Client: The target is a bacterial DUF3024 domain-containing protein.

Target sequence: MAFSEFEQKRYEKIVGSYIETRRPEPRIRDKLDISYRISGQSIEVFEVRPNWRDSSIIHEHPIAKATYVRTKNNWKIYWMRADLKWHGYEPDSTVKTLEQFIGVIDTDEFGCFWG

Starting nanobody, numbered sequentially along the chain: QVQLVESGGGLVQAGGSLRLSCAVSGRNLRIIAMGWFRQAPGKEREFVAGISWSDGKTYVADSAKGRFTISRDNAKNSVYLQMDSLKPEDTALYYCAAMVLGFLYTEDIEYGFNYWGQGTQVTVSS

Consultant: Every structure and binding outcome here comes from computation rather than experiment.

Client: What does N114I, in the nanobody's CDR3, do?

Consultant: It ranks lower than the starting design, which remains our template, the best design so far. N114 only grazes the target's R49, and the mutant cannot be placed reliably on the target. A hydrophobic side chain may be a poor neighbor for that charged arginine.

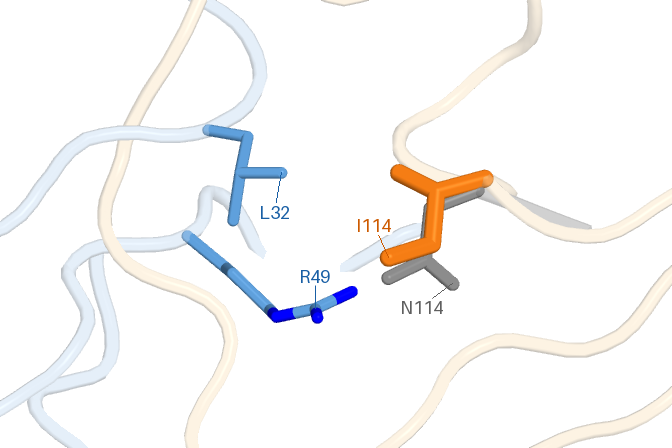
N114I laid onto the template's pose, with the old side chain gray, the new one orange, and target residues L32 and R49 blue. Each close-up shows one of several predicted models, with close polar atoms joined by dashes; a bond that most other predictions lack is treated as absent in the text.

Client: How about S52R, in CDR2?

Consultant: This mutant underperforms in silico, so serine stays. The binder's S52 makes a hydrogen bond to the target's W52, whereas arginine leaves the binding arrangement uncertain. Its long, positive side chain might crowd the tryptophan or repel the target's adjacent R53.

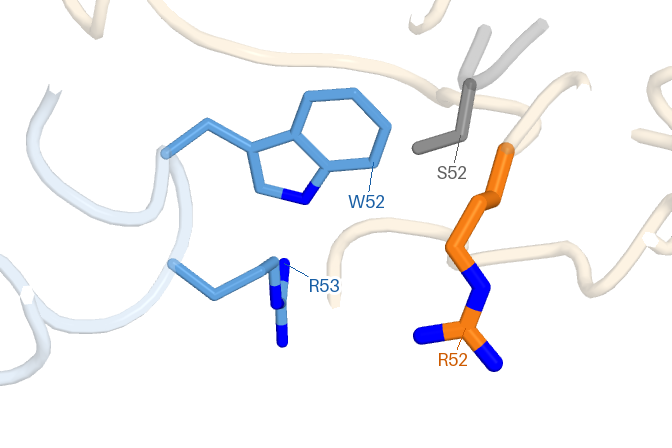
S52R beside target residues W52 and R53.

Client: And I32N, in CDR1?

Consultant: It ranks far worse and is dropped. The binder's I32 rests against the target's R49 and H61, and with asparagine no dependable complex emerges. Isoleucine can cover the nonpolar parts of those side chains, which a short polar amide probably does poorly.

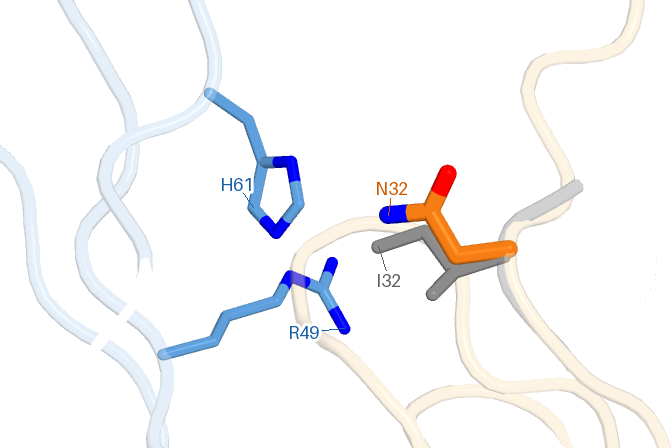
I32N laid onto the template's pose, with target residues R49 and H61.

Client: What happens with I51N, in CDR2?

Consultant: The rank is about the same, and the template stands. Either residue only skims the target's W52. Elsewhere, the binder's N28 and R30 give up contacts with the target's W79, P62 and M80 for hydrogen bonds to its backbone at G111, C112 and F113. This stretch of CDR1 seems to have alternative arrangements of similar merit.

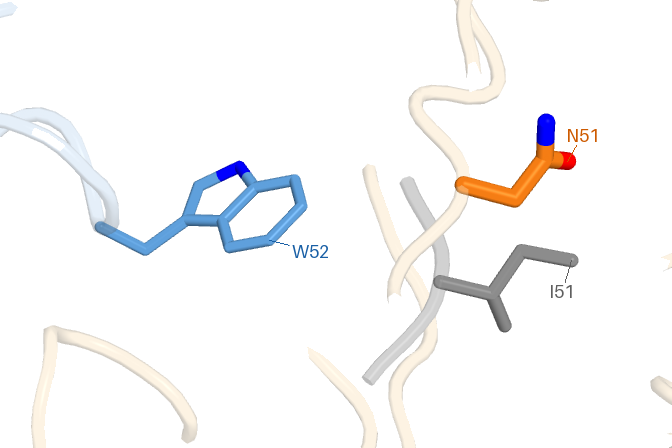
I51N with the target's W52.

Client: Back in CDR1, how does I32E fare?

Consultant: It ranks roughly level with the template and is not kept. Glutamate loses isoleucine's packing against the target's R49 and only brushes H61, so a hydrophobic residue is not essential here. Its negative charge near R49 might make up for the lost packing, although no salt bridge appears.

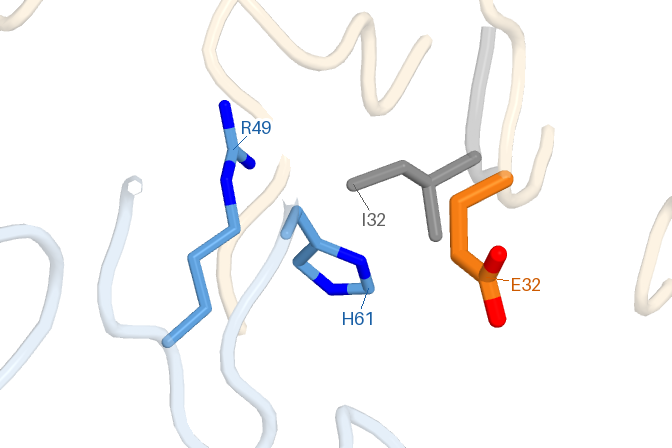
I32E with target residues R49 and H61.

Client: And I32Q?

Consultant: That mutation is computed to be unfavorable, so I32 remains. Like glutamate, glutamine keeps only a faint contact with the target's H61. The two are similar in shape but differ in charge, which suggests that the neutral amides, glutamine and asparagine, sacrifice packing without any electrostatic compensation.

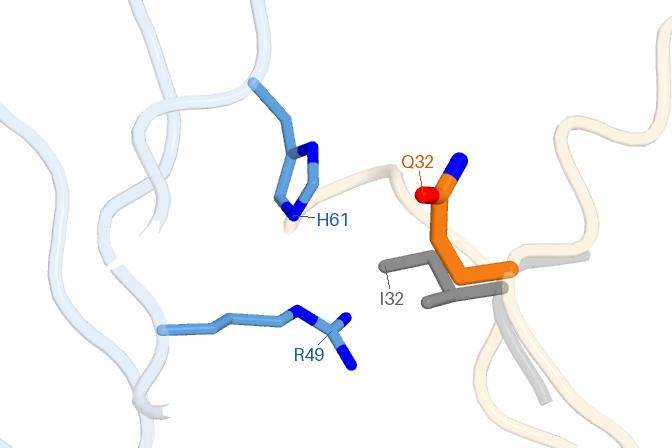
I32Q with target residues R49 and H61.

Client: What about A33D, Y59Q and E107Y together, one in each CDR?

Consultant: The ranking hardly moves, and none is carried forward. D33 lies against the target's W52, as alanine does, and adds a hydrogen bond to it. Q59 preserves tyrosine's packing with the target's W52 and R53 but loses the hydrogen bond to R53. Position 107 goes from a glancing contact with the target's R27 to nothing steady. The binder's Y111 also reaches W52, while its R30 changes partners and its I32 leaves the target's R49. Gains and losses may cancel, but their separate effects are unknown.

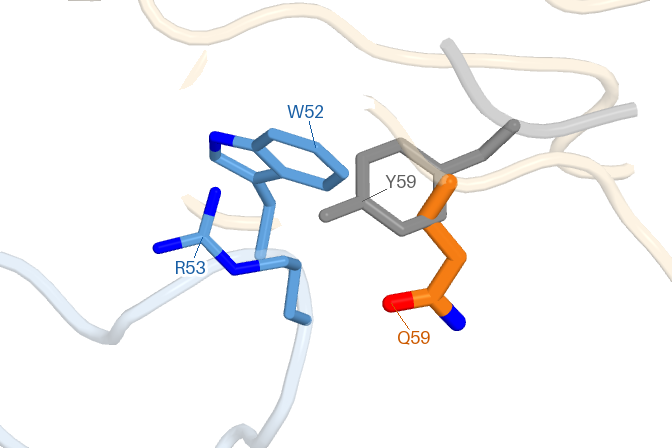
Y59Q with target residues W52 and R53.

Client: How does the CDR3 combination of V100G, G112N and F113D do?

Consultant: By the model, it is far less likely to bind, and the template is unchanged. The binder's V100 and G112 hydrogen-bond through their backbones to the target's R49, and its F113 leans on the target's W52. The mutant has no trustworthy placement. Adding one glycine and removing another could reshape the loop, while aspartate takes away an aromatic surface, but no single mutation can be blamed.

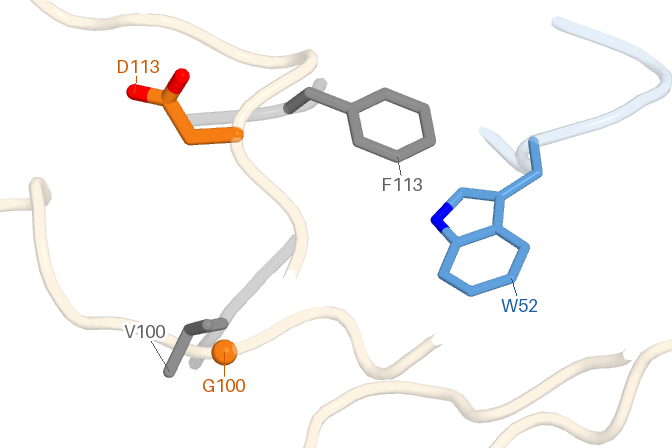
V100G and F113D with the target's W52.

Client: What does F113L do alone?

Consultant: It ranks about even, so phenylalanine stays. Leucine maintains the contact with the target's W52, suggesting that a hydrophobic side chain suffices without a ring. Meanwhile the binder's R30 switches backbone partners, and its I32 trades the target's R49 for L84.

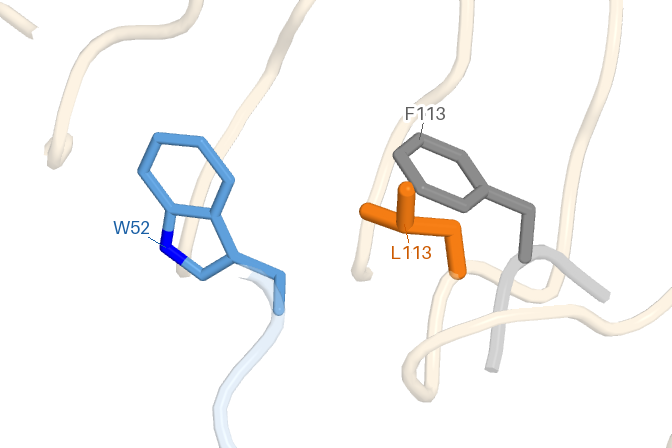
F113L with the target's W52.

Client: And M99I, also in CDR3?

Consultant: This mutant ranks higher and becomes the template. Methionine contacts the target's R49 and W52, whereas isoleucine contacts only W52, and the binder's I32 also loses touch with R49. The contacts therefore don't explain the gain. One possibility is that a stiffer, beta-branched side chain steadies the base of the loop.

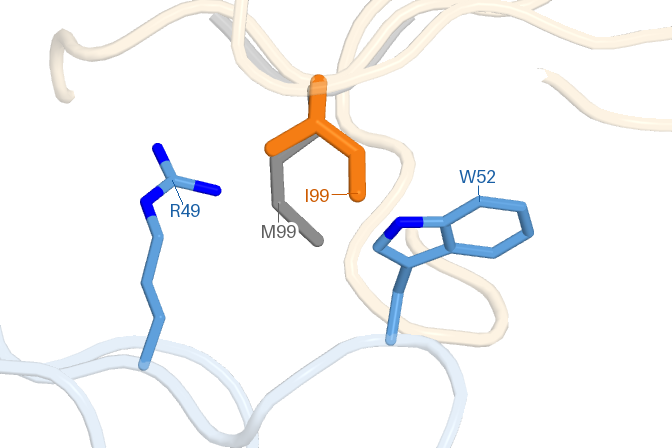
M99I with target residues R49 and W52.

Client: What about V100I, next door?

Consultant: There is no real change in rank, and valine is retained. Both residues hydrogen-bond to the target's R49 through the backbone, an interaction that need not depend on an extra side-chain carbon. The binder's N28 gains contact with the target's R81, to no evident benefit.

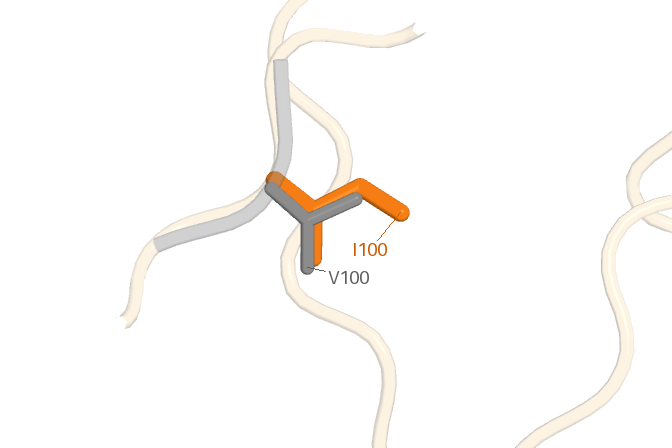
V100I, with no target residue close enough to be drawn.

Client: How does R27L, in CDR1, compare?

Consultant: It performs much like the template in silico and is set aside. The binder's R27 only brushes the target's F110, and leucine finds no lasting partner, so this position looks peripheral. The binder's I32 also loses its packing with the target's H61, without apparent cost.

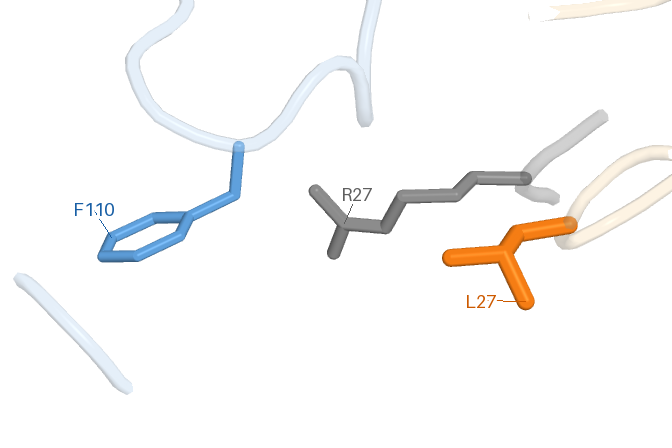
R27L with the target's F110.

Client: What comes of I32L in CDR1, with F103H and E107D in CDR3?

Consultant: Together they outperform the template in silico, and all three are carried forward. The binder's L32 sits against the target's H61, as isoleucine does. F103 contacts a hydrophobic patch made of the target's P24, L32, I34 and W114, whereas H103 lies against the target's G115. Neither residue at 107 has a steady contact.

The binder's L104 gains packing with the target's L32 and a backbone-to-backbone hydrogen bond with W114, while the binder's S52 loses its bond to the target's W52. CDR3 may settle better on the patch, but the credit belongs to the set as a whole.

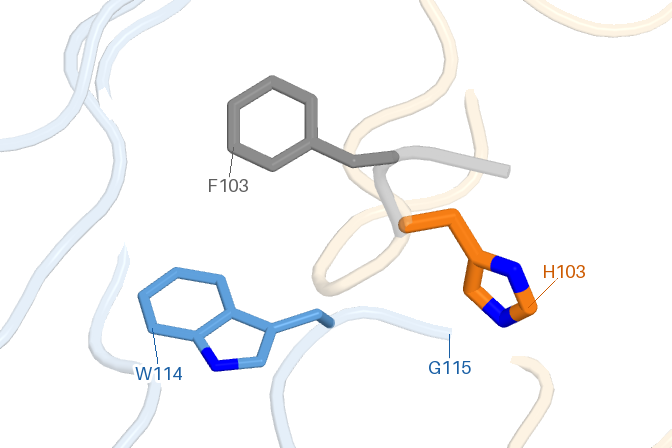
F103H, with the old binder laid onto the new pose, beside target residues W114 and G115.

Client: What does N114D do in this template?

Consultant: It is computed to be favorable, making this mutant the new template. Where asparagine scarcely reaches the target's R49, aspartate forms a salt bridge. The binder's I99 also gains contact with R49, and its T106 with the target's P24. In exchange, backbone hydrogen bonds from the binder's G102, L104 and G112 to the target's G115, W114 and R49, respectively, disappear. Charge pairing is the likely reason for the gain: aspartate adds a negative charge at nearly the same size, whereas hydrophobic isoleucine ranks lower in the starting design.

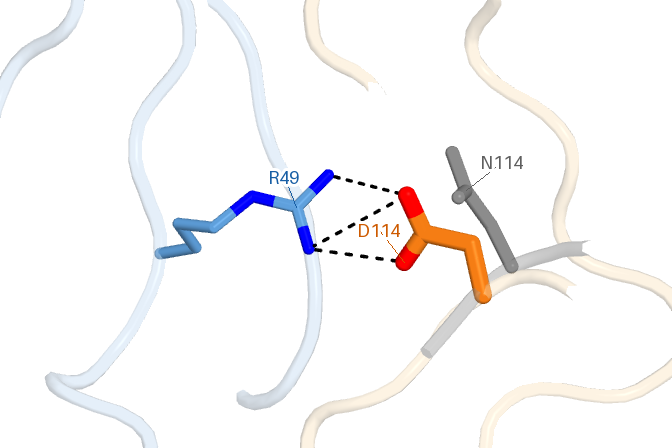
N114D with the target's R49.

Client: And H103F, which restores phenylalanine?

Consultant: It ranks about the same, so H103 stays. Phenylalanine now rests on the target's G115, just as histidine does. The binder's R30, V100 and L101 add contacts with the target's C112, R49 and E47, respectively, without a clear payoff. Histidine thus seems dispensable in this template, which cautions against crediting it for the earlier combination's gain.

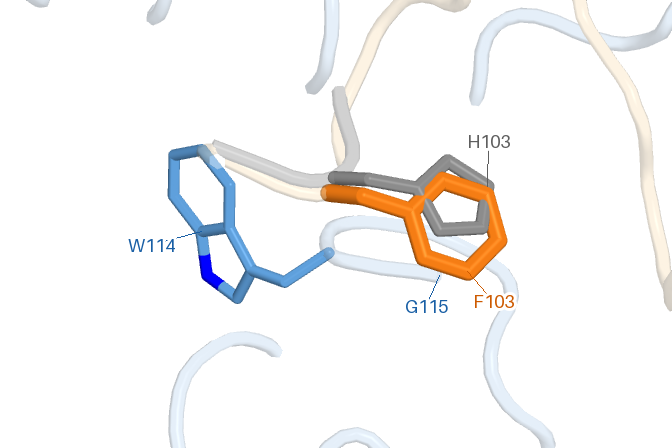
H103F with target residues W114 and G115.

Client: What about Y105F, in CDR3?

Consultant: The rank is essentially unchanged, and tyrosine is kept. Both rings make only marginal contact with the target's L32, so the hydroxyl appears to contribute little.

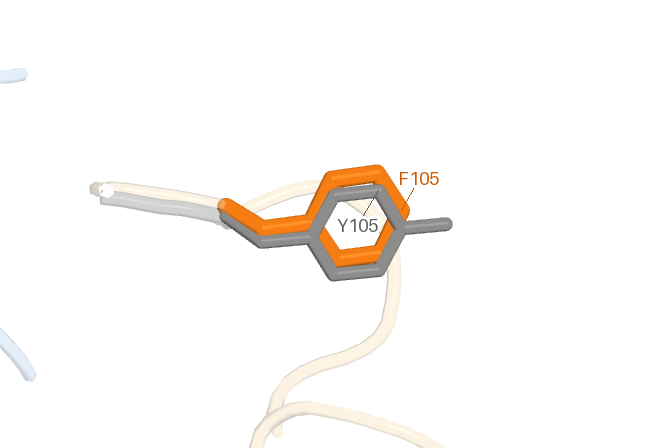
Y105F, with no target residue near enough to be drawn.

Client: Which design is best overall?

Consultant: The template carrying I32L, M99I, F103H, E107D and N114D. It ranks far better than the starting nanobody, and its interface is predicted with confidence.

Final sequence: QVQLVESGGGLVQAGGSLRLSCAVSGRNLRILAMGWFRQAPGKEREFVAGISWSDGKTYVADSAKGRFTISRDNAKNSVYLQMDSLKPEDTALYYCAAIVLGHLYTDDIEYGFDYWGQGTQVTVSS

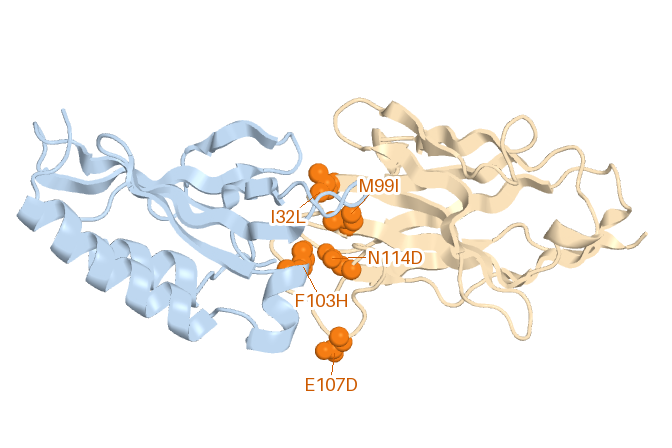
The whole final complex, with the target pale blue, the binder pale orange and the side chains that differ from the start as orange spheres.

Client: So what does this target want from a binder?

Consultant: The predictions favor surrounding the target's W52 and R49 with complementary side chains. W52 is met by the binder's A33, F47, Y59, I99 and F113, a largely hydrophobic and aromatic group. Isoleucine is preferred to methionine at 99, and leucine serves about as well as phenylalanine at 113. R49 suits a mixture of nonpolar packing, from the binder's I99 and L101, and a negative charge, from D114.

Around that core, the favored design places hydrophobic L104 against the target's R22, L32, I34 and W114, with the binder's T106 and I109 covering the target's P24, I28 and K31. The binder's L32 and L101 meet the target's H61. Hydrogen bonds join the binder's N28 and R30 to the target's backbone, and the backbone of the binder's G102 to the target's E47, although mutations at those positions are untested. Binder positions 27, 51, 103, 105 and 107 tolerate the substitutions tried.

On the binder, the predictions argue against neutral amides at 32, arginine at 52, isoleucine at 114, and combining V100G, G112N and F113D in the loop that faces the target's R49 and W52.